# Changing a minibinder against 3-hexulose-6-phosphate synthase

Target, 3-hexulose-6-phosphate synthase from Lachnospiraceae: MELQVALDCKDLSEALAVMKEIYPYVDIAELGTPLMYNEGTRAVREMKKAFPDVKVLADMKLLDGGYDIAKIAYEEGADIVTVAGVTNNSVIARAVEAAREFGKECFVDLISVDDIVQRAEEVDALGADCIGVHTSHDTIEGGNQAPTKDLSRIKVVIKRARTSISGGIKAEFIDDIVSFGPDVVIVGSGIMQAEDKRGTAKLIYEAIHG

Starting binder: GPTPRDLRIPERIVRFIEELIEEIERLIRELRRGDASPKGRKELLEDLAAAIFQVRTLMENLAKRIRRYAQ

Modelled complex:
Amino acid sequence: MELQVALDCKDLSEALAVMKEIYPYVDIAELGTPLMYNEGTRAVREMKKAFPDVKVLADMKLLDGGYDIAKIAYEEGADIVTVAGVTNNSVIARAVEAAREFGKECFVDLISVDDIVQRAEEVDALGADCIGVHTSHDTIEGGNQAPTKDLSRIKVVIKRARTSISGGIKAEFIDDIVSFGPDVVIVGSGIMQAEDKRGTAKLIYEAIHG
Amino acid sequence: GPTPRDLRIPERIVRFIEELIEEIERLIRELRRGDASPKGRKELLEDLAAAIFQVRTLMENLAKRIRRYAQ
Repeated sequence: MELQVALDCKDLSEALAVMKEIYPYVDIAELGTPLMYNEGTRAVREMKKAFPDVKVLADMKLLDGGYDIAKIAYEEGADIVTVAGVTNNSVIARAVEAAREFGKECFVDLISVDDIVQRAEEVDALGADCIGVHTSHDTIEGGNQAPTKDLSRIKVVIKRARTSISGGIKAEFIDDIVSFGPDVVIVGSGIMQAEDKRGTAKLIYEAIHG
Repeated sequence: GPTPRDLRIPERIVRFIEELIEEIERLIRELRRGDASPKGRKELLEDLAAAIFQVRTLMENLAKRIRRYAQ
């Protein structure tokens, strides 16, 4: 089980500064979509250069140009590139082809997907390496629970891909989240807004790896 | 052996299993009523499969934790 930290930062310098504080307790550094648009794929190169032992995820949420755009990020050293699960099967298949060529991973993000069970089964068959649920639709009334029901819905039908969960995950909920058996736990604000980012990342990392 | 604090996680897992069993029973009752639309019935069946999967996952994780305490 891996900890992915969503670096919800405006620019690369801020992302690098946070990583200096927390990097001993990070399996995957996520470069968020706004950061990727602002800095370009050079942000991947610089993050890998600064933290060579940490996996780097480029959260590009590709809708088109699956091979060509994924290749750009993989050439810069990205370990994982994200594709939007709402896009065409041909785009996902081409992104998977790029991932195989580089020996890297394609992450399919189920954001805005209506039927996540059907889509998870389809994108798993296309060769997605990881399939992520991160919608807060299940938490409207119950407060800040991560979508553990959606995680279990997709795990029933997935045969090959790893699963990822995100959405309001904090240190106080981490043992509950771990008990539902995700392969990747994504934490953004739960670390980024913590008073002690390093101590909080350590608690979460140890619970995941414990 | 485990301390009283060490058993807090196993106890929480047991409570989740209890809540999920109640949800499984509720979902079965809704399916037996037979008044859901075709889309609504599909969603109830997917929820039921997911709840059963969650119980299985939690049971496995509970057994692994208890076994570690025995070592």

All structures and outcomes here are computed rather than measured, so real binding may differ.

## Step 1: F53→Y + N61→T

Incorporating F53→Y + N61→T is predicted to boost affinity. Both sit on the binder's second helix. Y53 keeps the old ring's contact with target K155 and V156 and also reaches S152. T61 preserves the hydrogen bond to the target's S179 backbone and now rests against that residue too, while binder R68 picks up a hydrogen bond to the backbone of G210. A snugger fit may be the reason, though neither change can be credited alone. This becomes the current lead.

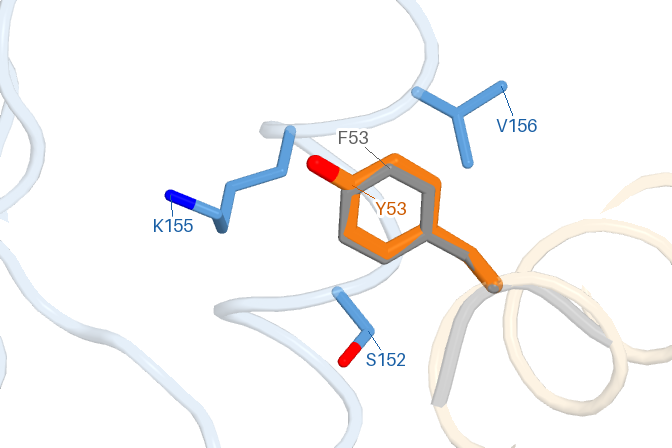
F53→Y beside target S152, K155 and V156, with the old side chain gray, the new one orange and target residues blue. Each close-up shows one of several predicted models, with close polar atoms joined by dashes; the text follows the consensus of the predictions, so the two can differ.

## Step 2: Y53→F + Q54→E

Bottom line on Y53→F + Q54→E: much poorer predicted binding, with no reliable placement on the target. In the current lead, Q54 hydrogen-bonds to target K149 and the T148 backbone while lying against S152 and F180. Glutamate has the same shape but cannot donate a hydrogen bond, and its charge is costly to bury. The starting binder docks with F53, so E54 is the likelier culprit. The pair is dropped.

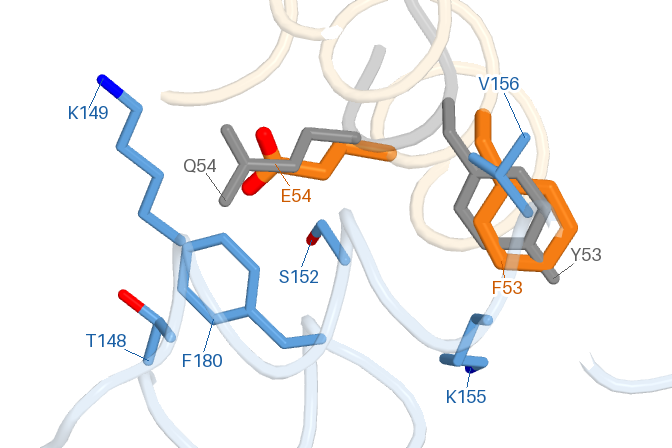
Q54→E and Y53→F with target T148, K149, S152, K155, V156 and F180.

## Step 3: E23→Q + A50→P

Consider E23→Q + A50→P. Relative to the current lead, predicted affinity is sharply lowered, and the docking becomes uncertain. E23, on the first helix, forms a salt bridge with target K149 that neutral glutamine cannot reproduce. A50 sits against target S152 and R153 in the middle of the second helix, where proline would probably disrupt the backbone. Neither is kept.

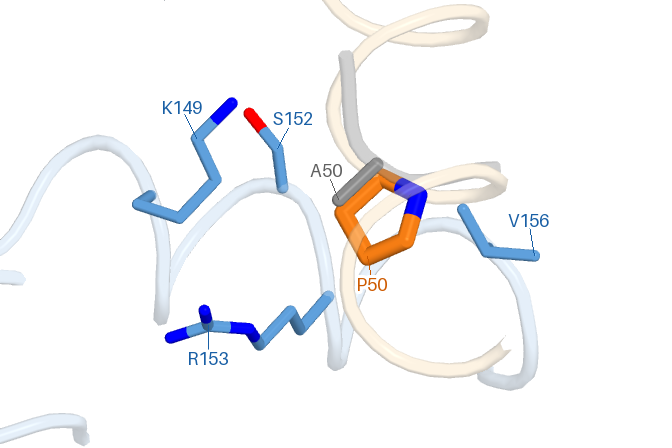
A50→P laid onto the earlier design's pose, near target K149, S152, R153 and V156.

## Step 4: K42→F

K42→F leaves the design a far weaker binder in the prediction, without a dependable pose. K42, early in the second helix, pairs with D115 in a target loop. Phenylalanine takes away that salt bridge and offers the carboxylate a greasy ring instead, which suggests that this spot wants a positive charge. K42 stays.

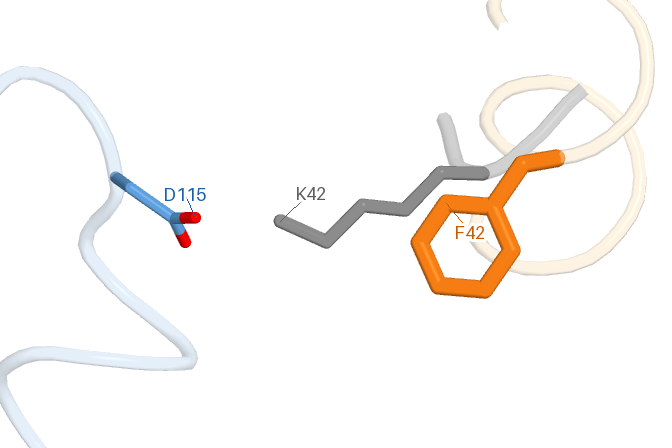
K42→F next to target D115.

## Step 5: F16→D + T61→S

The F16→D + T61→S combination severely compromises modelled affinity, and no convincing complex emerges. F16 reaches from the first helix to target D176 and F180. Aspartate would give up that aromatic surface and put one acid beside another. Serine could still hydrogen-bond to the S179 backbone, but lacks threonine's methyl group. F16→D looks the harsher change, although the two are not separated here. Both are discarded.

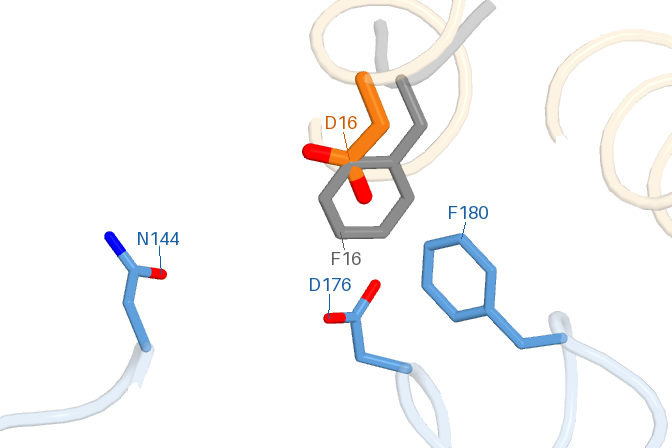
F16→D with target N144, D176 and F180.

## Step 6: R12→K + F16→P

R12→K + F16→P is a large predicted loss for binding, again with no trustworthy pose. Lysine retains the charge that binder R12 uses to pair with target D176, though with a different geometry. Proline removes the ring lying on D176 and F180 and may kink the first helix. Both pairs that replace F16 fare badly, which points to the ring without isolating it. The current lead stands.

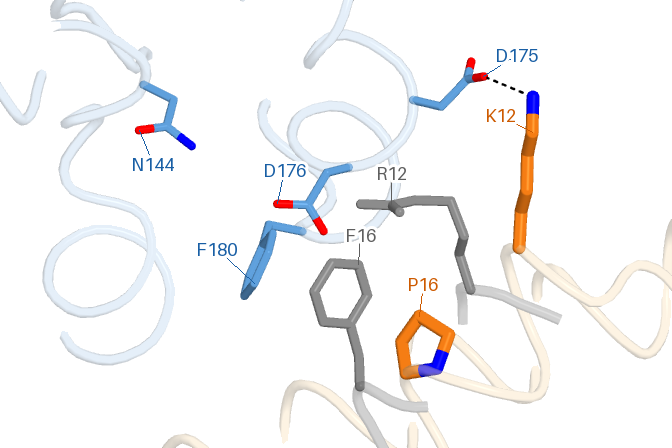
F16→P and R12→K near target N144, D175, D176 and F180.

## Step 7: Q54→N

Incorporating Q54→N is expected to reduce affinity drastically, leaving the binding mode unresolved. Asparagine has the same amide on a chain one carbon shorter. Presumably it cannot reach the target's T148 backbone and K149 while also filling the space by S152 and F180. With nothing else changed, this is good evidence that length matters here as well as chemistry. Q54 stays.

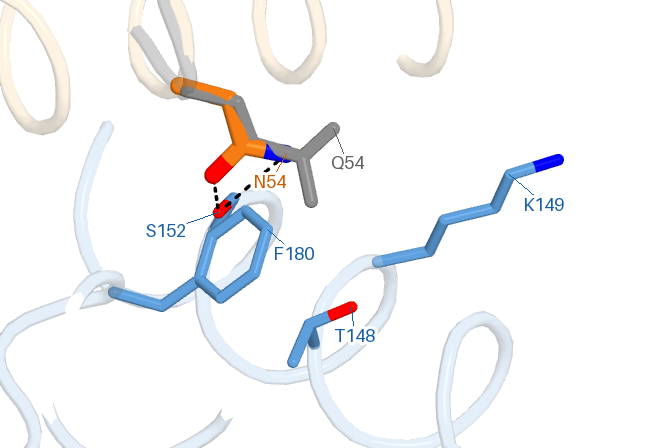
Q54→N among target T148, K149, S152 and F180.

## Step 8: D47→E + R68→Q

Bottom line on D47→E + R68→Q: poorer predicted binding. D47, on the second helix, has a salt bridge with target R153, but E47 holds no lasting contact despite carrying the same charge. Near the binder's C-terminus, Q68 loses the arginine's hydrogen bond to the G210 backbone. Either loss could explain the drop, and neither change goes forward.

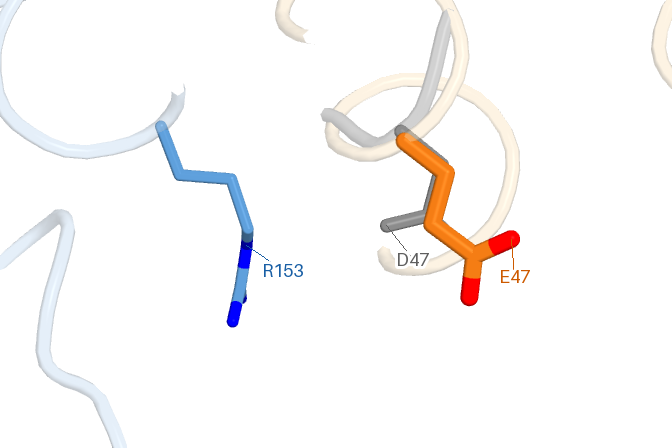
D47→E beside target R153.

## Step 9: I9→D + A50→L

Consider I9→D + A50→L. Predicted affinity falls far below that of the current lead, and the binder has no well-defined placement. I9, on the first helix, leans on target D175, so aspartate there would bring like charges together. Leucine suits a helix, but may be too bulky for the space A50 occupies against target S152 and R153. Either could be responsible, and both are dropped.

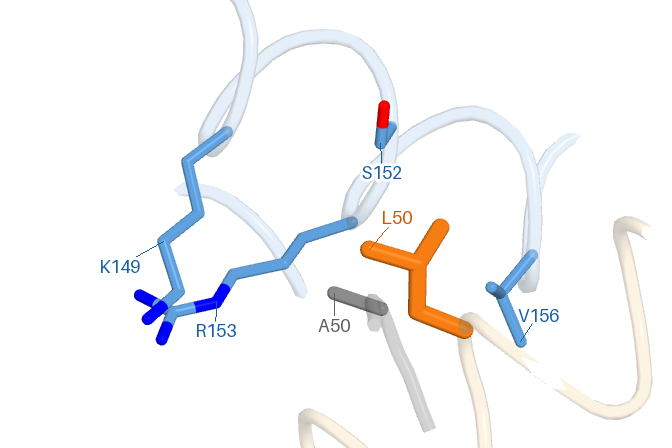
A50→L with target K149, S152, R153 and V156.

## Step 10: M59→R

M59→R makes the design a stronger binder in the prediction. Neither side chain at this second-helix position holds a contact with the target. Elsewhere, binder I13 slips off target S179 and Q54 loses touch with K149, so the contacts don't explain the gain. Extra positive charge might complement the target's nearby acids, but that is a guess. R59 joins the current lead.

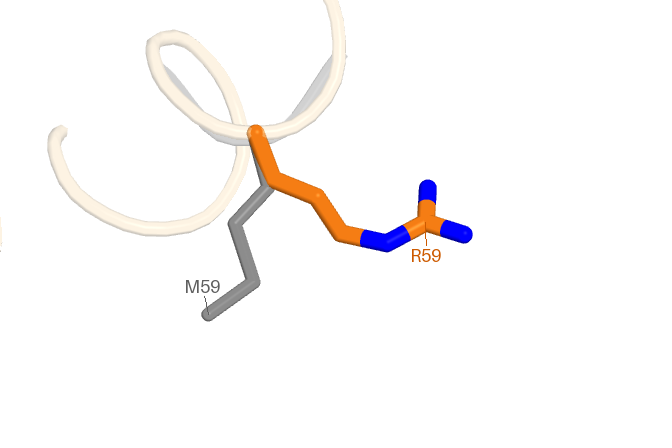
M59→R, with no target residue close enough to be drawn.

## Step 11: R68→F

The R68→F change leaves predicted affinity about where it is. In the current lead, R68 only grazes target G210, and F68 finds no persistent partner, so there is apparently little to lose. That hints that D47→E matters more in step 8, although the background and the replacement at 68 both differ. R68 is retained.

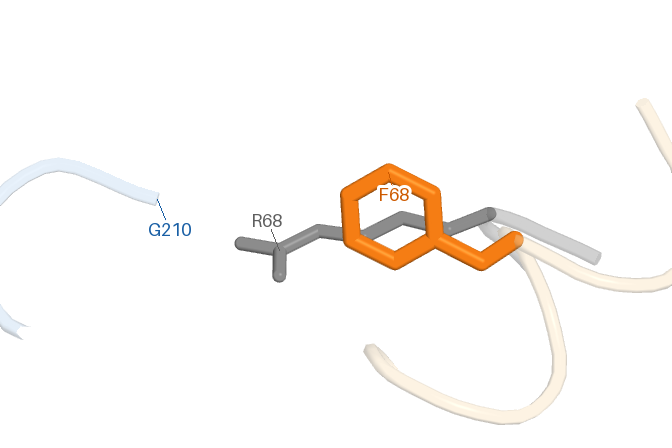
R68→F near target G210.

## Step 12: Q54→L + L58→S

Q54→L + L58→S is a heavy loss for modelled binding, and no credible pose is found. Leucine cannot make Q54's hydrogen bonds to target S152 and the T148 backbone. One helical turn along, serine removes most of the side chain that L58 lays over S179 and F180. The pair probably undermines both polar anchoring and hydrophobic packing, and it is set aside.

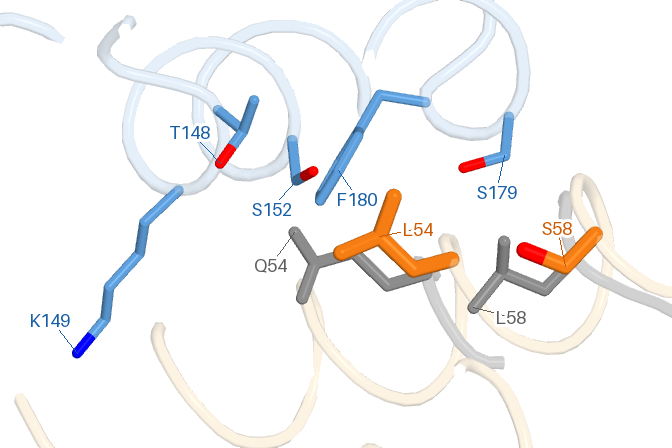
Q54→L and L58→S with target T148, K149, S152, S179 and F180.

## Step 13: R65→E

Incorporating R65→E is predicted to reduce affinity. Neither residue, late in the second helix, keeps hold of the target, so no lost contact accounts for this. Reversing the charge may be unfavorable at a distance, given the target's acidic D175 and D176. R65 stays.

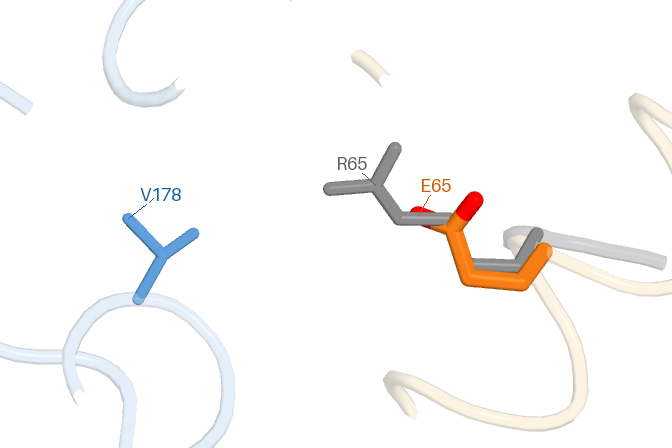
R65→E near target V178.

## Step 14: E19→D + A51→S

Bottom line on E19→D + A51→S: improved predicted binding. Position 19, on the first helix, has no stable target contact before or after. On the second helix, S51 adds a hydroxyl that hydrogen-bonds to target K149, where alanine had no partner. Binder Q54 regains its hydrogen bond and packing with K149, while E23 loses its salt bridge to it. This rearrangement plausibly drives the gain, though S51 is not tested alone. Both changes enter the current lead.

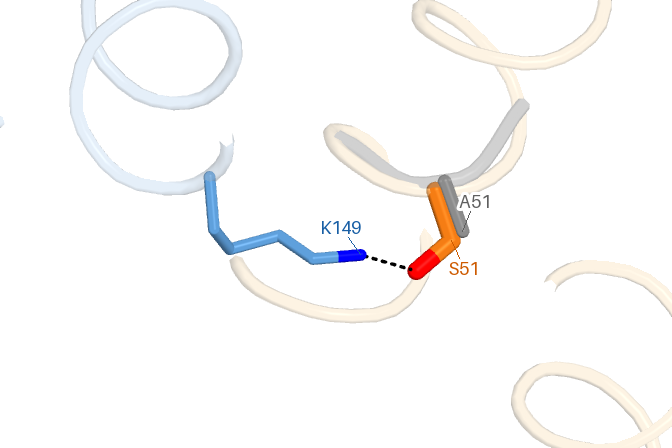
A51→S beside target K149.

## Step 15: R15→Q + L45→R

Consider R15→Q + L45→R. Relative to the current lead, predicted affinity is raised. Neither position engages the target consistently, before or after, so the contacts offer no explanation. Together the changes move a positive charge from the first helix to the second and remove a hydrophobic side chain, which might act through the fold or longer-range electrostatics. Both are carried forward.

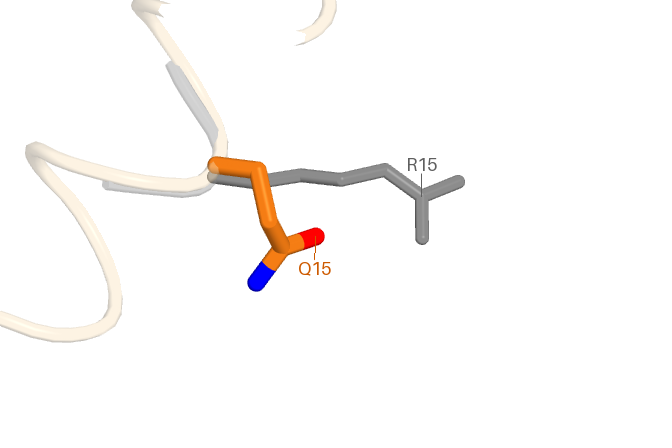
R15→Q, with no target residue near enough to show.

## Step 16: I21→K + E23→D

I21→K + E23→D leaves the design a roughly equal binder by prediction. Both first-helix positions lack steady target contacts, old and new residues alike. E23 has already let go of target K149, so shortening it probably costs little. The current lead is unchanged.

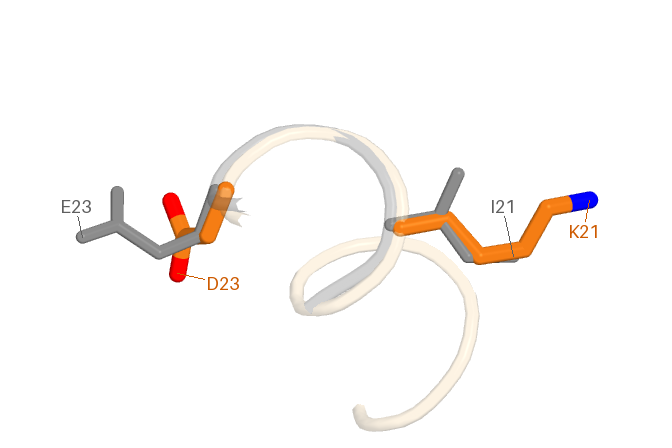
I21→K and E23→D, with no target residue within drawing range.

## Step 17: R5→K + E46→K

The R5→K + E46→K combination strongly compromises predicted affinity. E46, on the second helix, sits close to the like charge of target D115, and K46 turns that into a salt bridge while still touching V117. However, binder K42 loses its own bridge to D115, so the aspartate merely changes partners. On the first helix, K5 fails to keep the bridge that R5 makes with target D175 in the current lead. Those losses may outweigh the new pairing, though the blame cannot be divided. Neither change is kept.

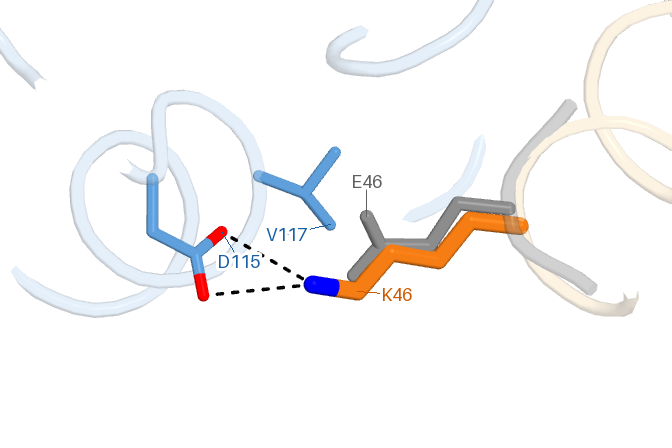
E46→K with target D115 and V117.

## The final design

The best design overall comes from step 15 and carries R15→Q + E19→D + L45→R + A51→S + F53→Y + M59→R + N61→T. It is predicted to bind far better than the starting binder, with a confidently modelled interface.

Final binder: GPTPRDLRIPERIVQFIEDLIEEIERLIRELRRGDASPKGRKELREDLAASIYQVRTLRETLAKRIRRYAQ

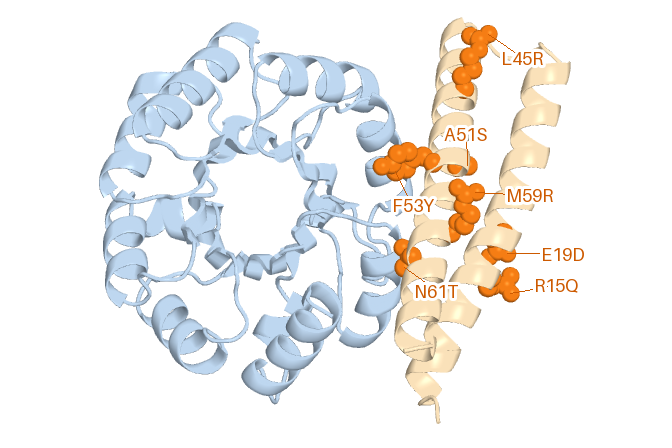
The whole final complex, with the target pale blue, the binder pale orange and side chains that differ from the start as orange spheres.

## What this target wants from a binder

At the center, the predictions favor glutamine at binder position 54, long enough to hydrogen-bond with target K149, S152 and the T148 backbone. Binder F16, T57 and L58 supply nonpolar surface against target F180. Small residues suit the close approach, with alanine at 50 and serine at 51 facing target K149. The favored design also has tyrosine at 53 over target K155 and V156, and threonine at 61 on S179.

Around the rim, they favor complementary charges: binder K42 with target D115, D47 with R153, R12 with D176 and R5 with D175. The best support is for K42, the only one changed alone. Away from direct contact, arginine is preferred to methionine at 59 and to glutamate at 65, while 21, 23 and 68 look tolerant in the later designs.

The predictions argue against shortening Q54 and, from paired changes only, against proline within the helices, bulk at 50, and acids at 9 or 16. Even swaps that preserve charge can lose a salt bridge, and a new bridge may bring no predicted benefit if it displaces an existing one.